The starting design is a 66-residue helical minibinder, and modelling finds no settled way for it to sit on its target, a 50S ribosomal protein L7ae-like protein from Bacillota. All the structures and effects here are predictions, with no binding measurements behind them.

Target sequence: MKEMVTMHRLQEGSKIVGTKQTLRALERNQVEVLFVAEDANKRLLAKLTEMAEANHIAIVYVKTMEELGKACNVKVKAATAALIVNNSFSGGEKNANY

Starting binder: SELERIARILEEAYRYRPSAEFISAASQFSKSQIRRAISVFKKQGRRPELIEALEDFLEDFSPEND

A model of the two together, with the target as the first chain:
Amino acid sequence: MKEMVTMHRLQEGSKIVGTKQTLRALERNQVEVLFVAEDANKRLLAKLTEMAEANHIAIVYVKTMEELGKACNVKVKAATAALIVNNSFSGGEKNANY
Amino acid sequence: SELERIARILEEAYRYRPSAEFISAASQFSKSQIRRAISVFKKQGRRPELIEALEDFLEDFSPEND
């Protein structure tokens, strides 16, 4: 399943953890995949999922904040996390993806 | 000093963005210690992205040690 393969990528590097940081990355068009814990606050998640859908970003749902935090290798529960696209690493504008 | 050590640890864990390593490092310090580290960076007038990341950490995660 692509969800399980995508969860594995959370361990490998280019990721952020935390709702405020994920929201900032979404606003900057830096998110490749959004991860959302199903037991987190739904009102908060609705804003993030609406932005992800508007930007055609895949959303992966994880059952609990504990599971998402563990997948990210952090010692706290995480409501959201995101895989970051590398093409903005040097601060240049990425190739247009129409 | 202990505060200078904490600030250095947070700064090194941050590097250029709030990675999982940064979150794990920050979660080991109390809310009070994080606030004091923020004050150090603000007084120095540097690393505004680090300051933002620490403020976001306090909002998104509740350090359990104070």

Each mutant is compared with the baseline, meaning the best design so far. Mutations are always in the binder.

Consider Asp60 to Leu, in helix 4, where the old residue has no contacts we can assign. Relative to the baseline, predicted affinity is lowered. The mutant has no dependable placement either, so contacts can't explain the drop.

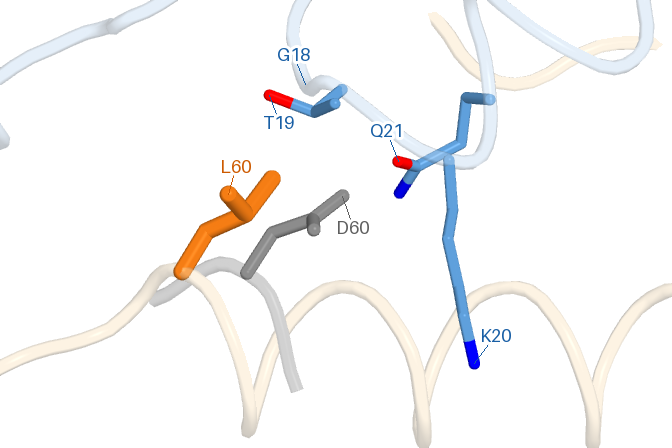
Asp60 to Leu near target Gly18, Thr19, Lys20 and Gln21, with the old side chain gray, the new one orange and the target's residues blue. Dashes in these pictures mark polar contacts in a single prediction; the text follows the consensus of the predictions, so the two can differ.

Ala20 to Leu enlarges a helix 2 residue with no known partner. This mutant is thought to be less able to bind. Its position stays uncertain, and so does the cause.

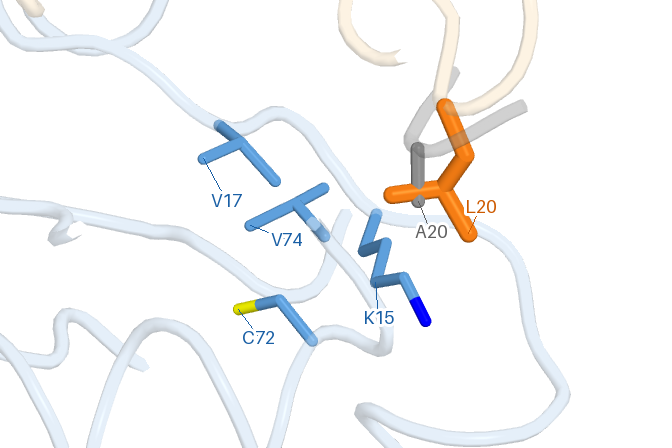
Ala20 to Leu beside target Lys15, Val17, Cys72 and Val74.

Phe61 to Leu removes an aromatic ring from helix 4, again with no defined contacts. The predicted outcome is a loss of affinity. Leucine offers less nonpolar surface, though without a reliable complex that explanation is a guess.

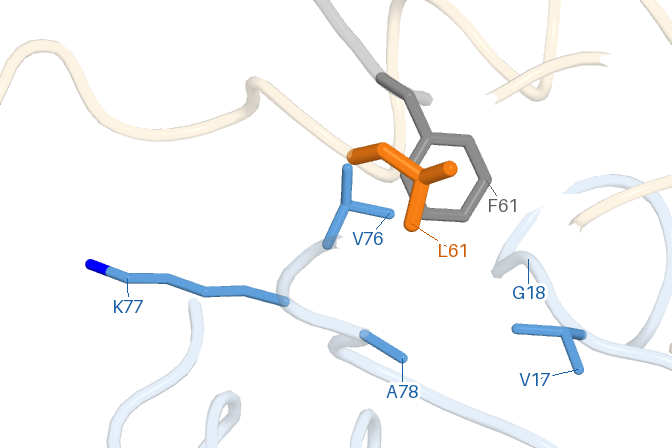
Phe61 to Leu with target Val17, Gly18, Val76 and Ala78.

Next come Pro18 to Phe in a loop, Gln28 to Tyr in helix 2 and Asp56 to Ile in helix 4, none with an established partner. It would seem that they leave predicted affinity lower. The added hydrophobic bulk yields no settled complex, and the mutations can't be judged separately.

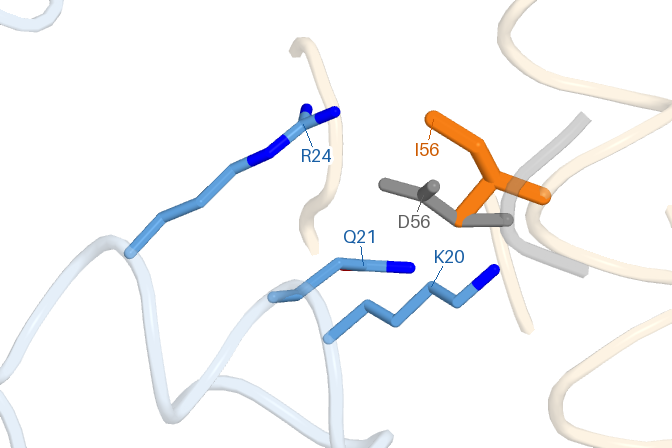
Asp56 to Ile near target Lys20, Gln21 and Arg24.

Ser27 to Tyr and Phe61 to Tyr put phenol rings on helices 2 and 4, at sites whose contacts are undefined. The mutant is predicted to lose affinity. Docking remains unresolved, and either mutation could be responsible.

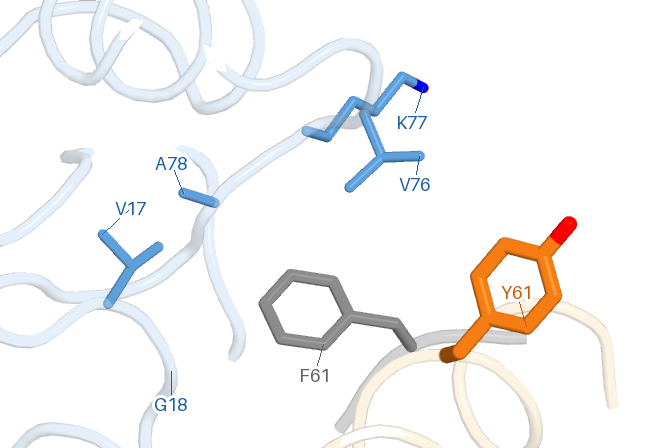
Phe61 to Tyr with target Val17, Gly18, Val76 and Ala78.

Consider Pro18 to Thr with Glu21 to Gly, in the loop and early helix 2, still without contacts to go on. Computed affinity is neither clearly raised nor lowered. Both should loosen the backbone, but no firm placement emerges.

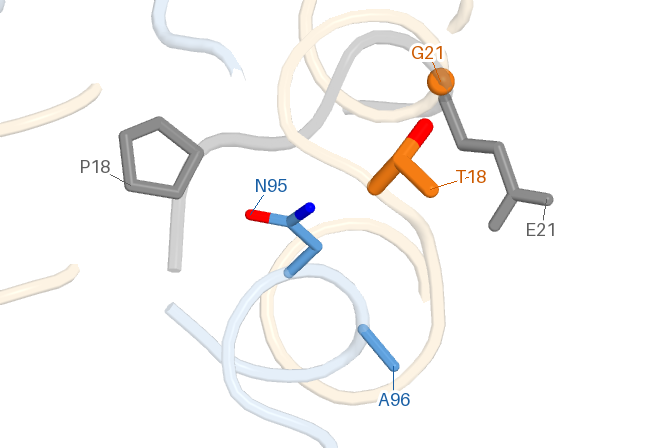
Pro18 to Thr and Glu21 to Gly near target Asn95 and Ala96, with the old binder overlaid on the new pose.

Ile23 to Val, Glu52 to Asp and Glu59 to Asn shorten side chains whose partners are unknown. This mutant is expected to bind less well. It too lacks a trustworthy pose, leaving the reason open.

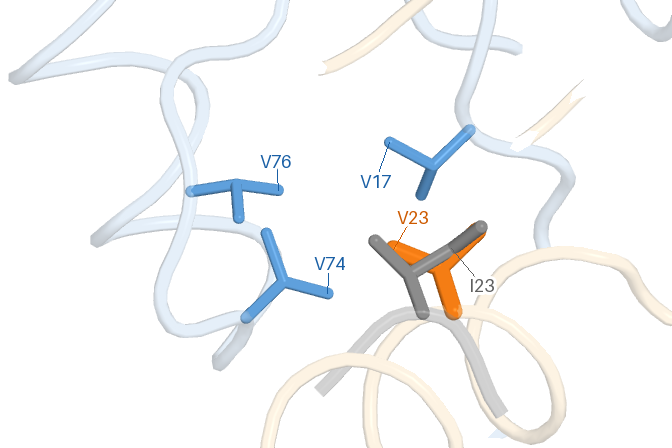
Ile23 to Val beside target Val17, Val74 and Val76.

Now take Arg17 to Phe, Asp56 to Glu and Phe61 to Val, again with no starting contacts to cite. The prediction is a loss of affinity, with no interface to interpret. Every mutant replacing Phe61 so far has fared worse, which hints that this residue matters.

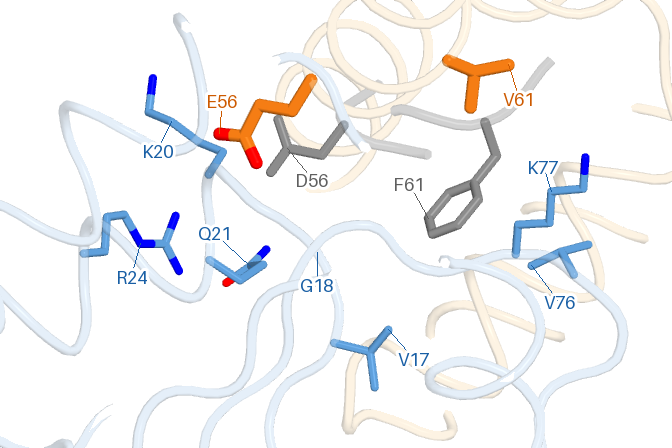
Asp56 to Glu and Phe61 to Val near target Val17, Lys20, Arg24 and Val76.

Ser24 to Asn in helix 2 and Asp66 to Gln at the C-terminus replace residues with no assignable partners. Together they appear to leave predicted affinity far higher, and this becomes the baseline.

There is now a defined interface. Binder Asn24 hydrogen bonds to the backbone of target Asn73 and Lys75 and rests against Val74 and Lys75. Binder Gln66 pairs backbone to backbone with target Asn41, lies against Met65 and hydrogen bonds to the Lys77 backbone. Amides can both donate and accept hydrogen bonds, which plausibly suits these exposed target loops, but the credit belongs to the pair.

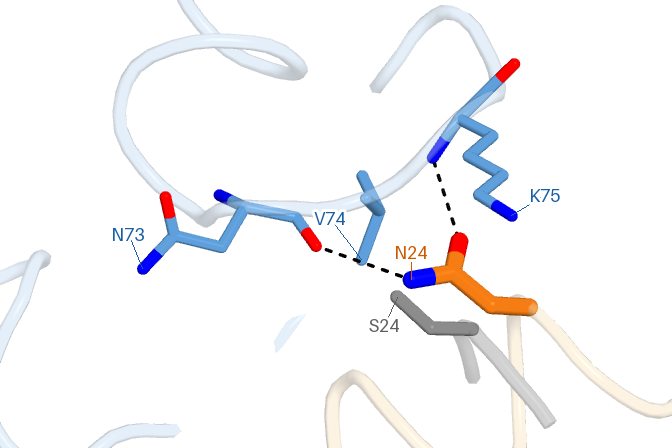
Ser24 to Asn with target Asn73, Val74 and Lys75.

The next mutant combines Asn24 to Glu, Asp56 to Lys and Asp60 to Leu. Asn24 makes the loop contacts just described. Asp56 touches target Lys20, hydrogen bonds to Gln21 and forms a salt bridge with Arg24. Asp60 nestles against target Gly18 to Lys20, bonding to the backbone of Thr19 and Lys20. The mutant is predicted to lose a great deal of affinity, and the defined pose disappears. Glutamate can't donate hydrogen bonds as asparagine does, lysine brings positive charge to a basic patch, and leucine's side chain can't hydrogen bond at all. Any of these could contribute.

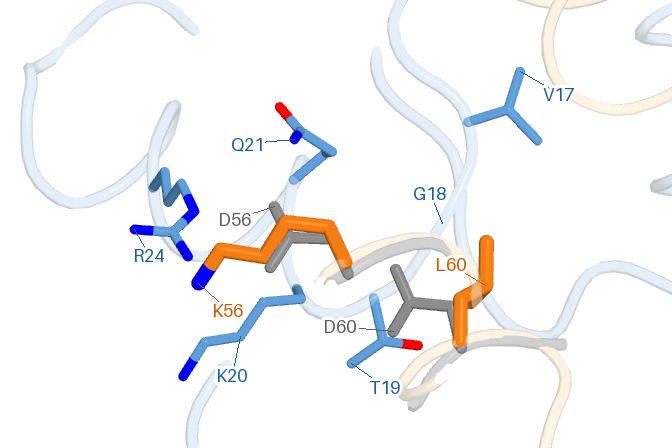
Asp60 to Leu and Asp56 to Lys, overlaid on the baseline pose, near target Thr19, Lys20, Gln21 and Arg24.

Consider Glu59 to Asp, where the glutamate only grazes target Lys20. Predicted affinity is about unchanged, so the baseline stays. Asp59 packs against Lys20 and forms a salt bridge with it, while binder Pro18 loses touch with target Gln21. The changes may cancel, or an exposed ion pair may simply be worth little.

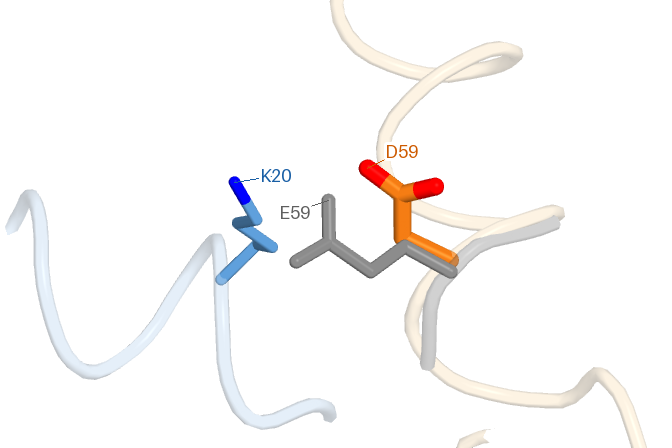
Glu59 to Asp beside target Lys20.

Ser27 to Phe and Glu52 to Asp alter a serine that brushes target Val76 and a glutamate that forms a salt bridge with target Arg24. This mutant is thought to be less able to bind, and its placement becomes uncertain. The ring may crowd the target loop, or the shorter acid may fall short of the arginine.

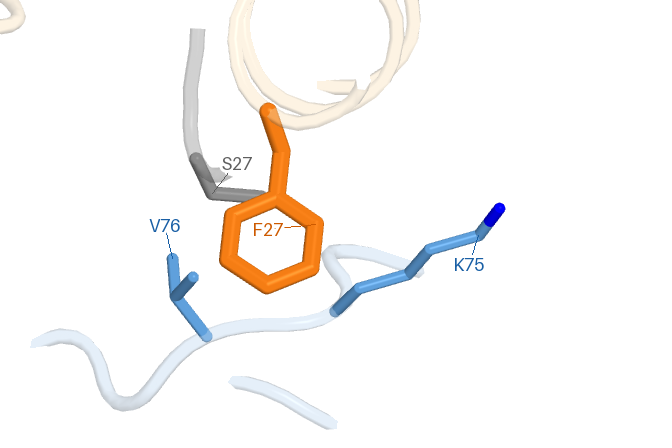
Ser27 to Phe near target Lys75 and Val76.

Next are Ile23 to Phe, Glu52 to Lys and Asp56 to Phe. Ile23 sits against target Val17 and Val74, and both acids pair with target Arg24. The predicted outcome is a large loss of affinity, with no reliable pose left. Removing both acids and putting lysine near the arginine probably hurts, and the new rings may fit poorly too.

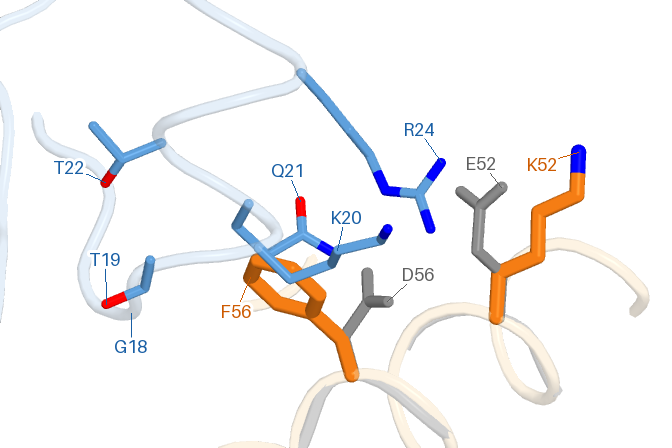
Asp56 to Phe and Glu52 to Lys, overlaid on the baseline pose, near target Lys20, Gln21 and Arg24.

Ser19 to Gln lengthens a helix 2 residue that has no consistent contact with the target. It would seem to leave predicted affinity far higher, and it joins the baseline.

Binder Gln19 lies against target Ile16, Val17 and Tyr98 and hydrogen bonds to the Val17 backbone. Elsewhere, binder Gln66 gains a bond to the target's Ala79 backbone, while target Gln21 loses its contact with Pro18 and its hydrogen bond with Asp56. This mutation comes alone, so it earns the credit. Glutamine probably has the reach that serine lacks to bring an amide to the target's strand.

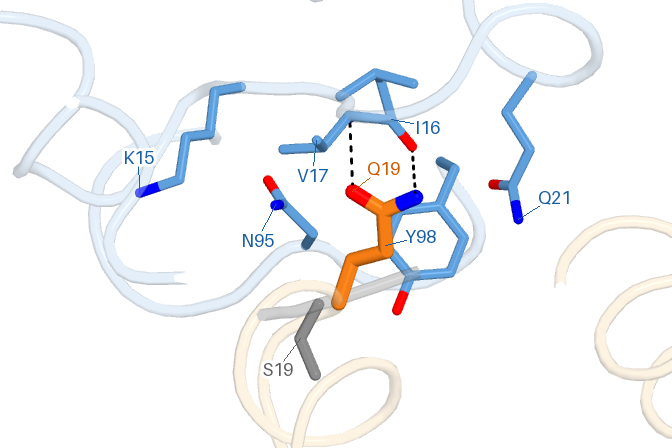
Ser19 to Gln with target Ile16, Val17, Gln21 and Tyr98.

Tyr14 to Phe removes the hydroxyl from a helix 1 residue that skims target Asn97 and Tyr98. The mutant is predicted to keep about the same affinity and isn't carried forward. Phe14 packs against Tyr98, and the hydroxyl seems to matter little in this setting.

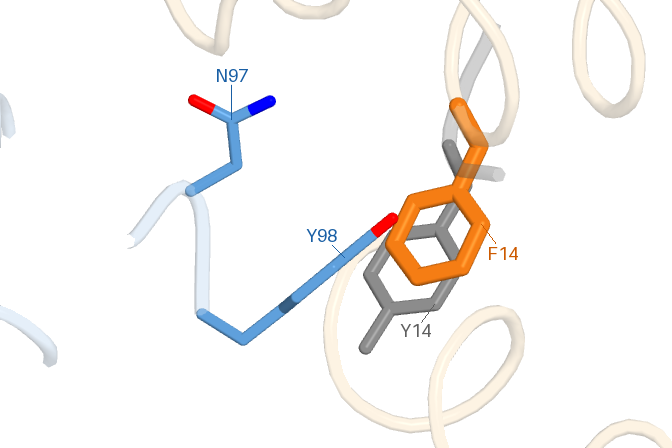
Tyr14 to Phe beside target Asn97 and Tyr98.

Consider Glu11 to Arg, Asp56 to Leu and Glu59 to Thr. Glu11 has no lasting target contact, Asp56 touches target Lys20 and Gln21 and pairs with Arg24, and Glu59 grazes Lys20. Predicted affinity is raised, and all three enter the baseline.

Arg11 has no lasting contact either, and Thr59 still only grazes Lys20. Leu56 gives up the salt bridge but packs along target Lys20, Gln21 and Arg24, whose nonpolar stems may suit it. The backbones of binder Tyr14 and Arg17 now bond to target Asn97, and Asp60 gains a bond to the Gln21 backbone, though Ile23 loses target Val17. No single mutation can be credited, but position 56 evidently needn't be acidic.

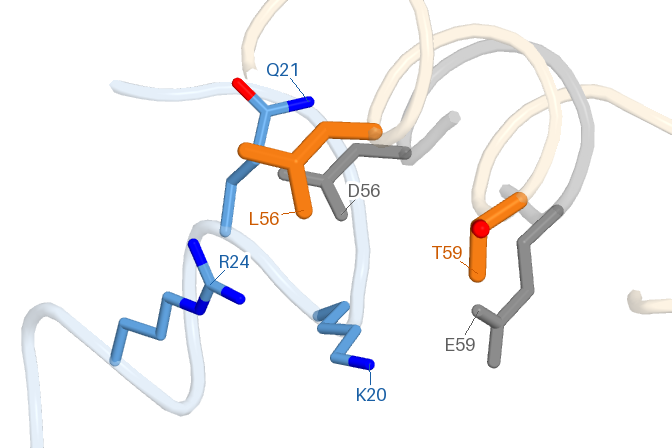
Asp56 to Leu and Glu59 to Thr with target Lys20, Gln21 and Arg24.

Ile23 to Pro and Ser27 to Met change an isoleucine resting on target Val74 and a serine just reaching Lys75 and Val76. The mutant is expected to be far less able to bind, and it no longer docks convincingly. Proline may distort helix 2 right beside Asn24, and methionine may be too bulky.

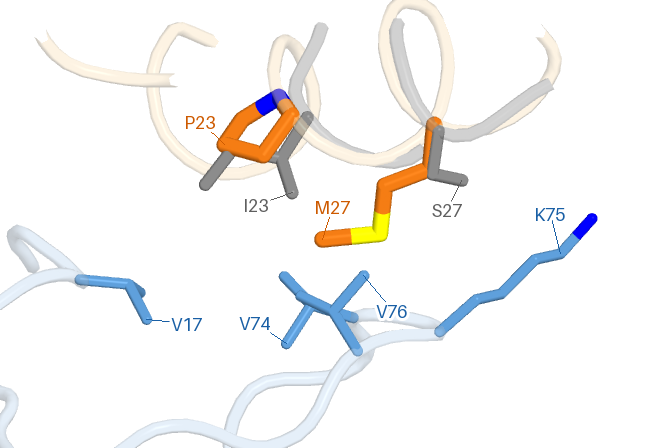
Ile23 to Pro and Ser27 to Met, overlaid on the baseline pose, near target Val17, Val74, Lys75 and Val76.

Now take Arg15 to Tyr, Glu52 to Gln and Gln66 to Ser. Arg15 brushes target Asn97, Glu52 pairs with Arg24, and Gln66 engages Asn41, Met65, Lys77 and Ala79. The prediction is a large loss of affinity.

Ser66 holds no persistent contact, and Gln52 hardly reaches Arg24. Tyr15 settles against target Lys94, Asn95 and Ala96, binder Tyr14 picks up Lys94, and Ile23 regains Val17. However, the backbone bonds to Asn97 go, as does a bond from Asp60 to target Gln21. The new packing probably can't repay the lost terminal anchor and salt bridge.

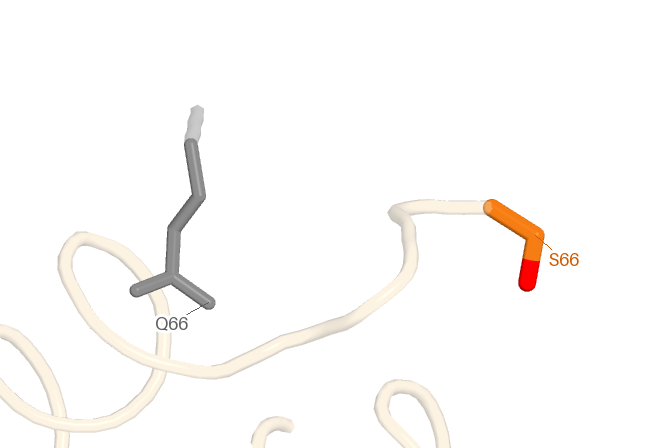
Gln66 to Ser, with the old binder overlaid on the new pose and no target residue drawn.

The best design overall therefore carries Glu11 to Arg, Ser19 to Gln, Ser24 to Asn, Asp56 to Leu, Glu59 to Thr and Asp66 to Gln. It is predicted to bind far better than the starting design, with a confidently modelled interface.

Final binder: SELERIARILREAYRYRPQAEFINAASQFSKSQIRRAISVFKKQGRRPELIEALELFLTDFSPENQ

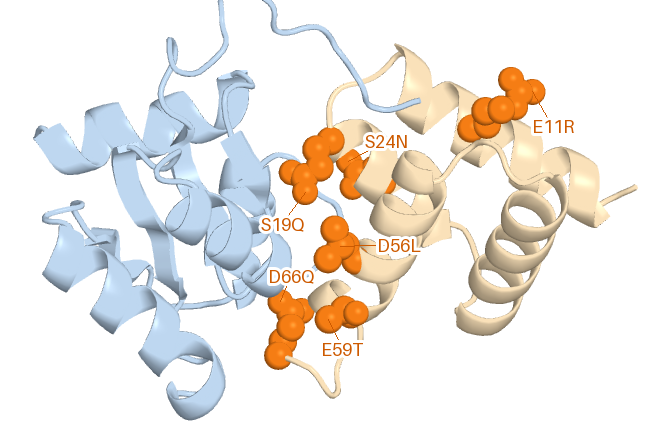
The whole final complex, with the target pale blue, the binder pale orange and the side chains that differ from the start as orange spheres.

For this target, the predictions favor polar side chains that reach exposed backbone. That means amides at binder position 19 for the target's Val17 strand, at 24 for Asn73 and Lys75, and at 66 for Lys77 and Ala79, plus an aspartate at 60 for the helix start at Thr19 to Gln21.

Around those anchors, the models favor binder Ile23 against target Val74, and Phe61 against Val17, Gly18, Val76 and Ala78. The target's Lys20 and Arg24 patch appears well served by binder Glu52 for charge and Leu56 for packing. An aromatic ring at 14 suits the target's tail, and position 59 seems tolerant.

The predictions argue against lysines facing that basic patch, bulky residues at 27, proline at 23, replacing Asp60 or Phe61, and shortening Gln66. Most of these warnings come from combined mutations, so they are less certain than the single-mutation support for Gln19.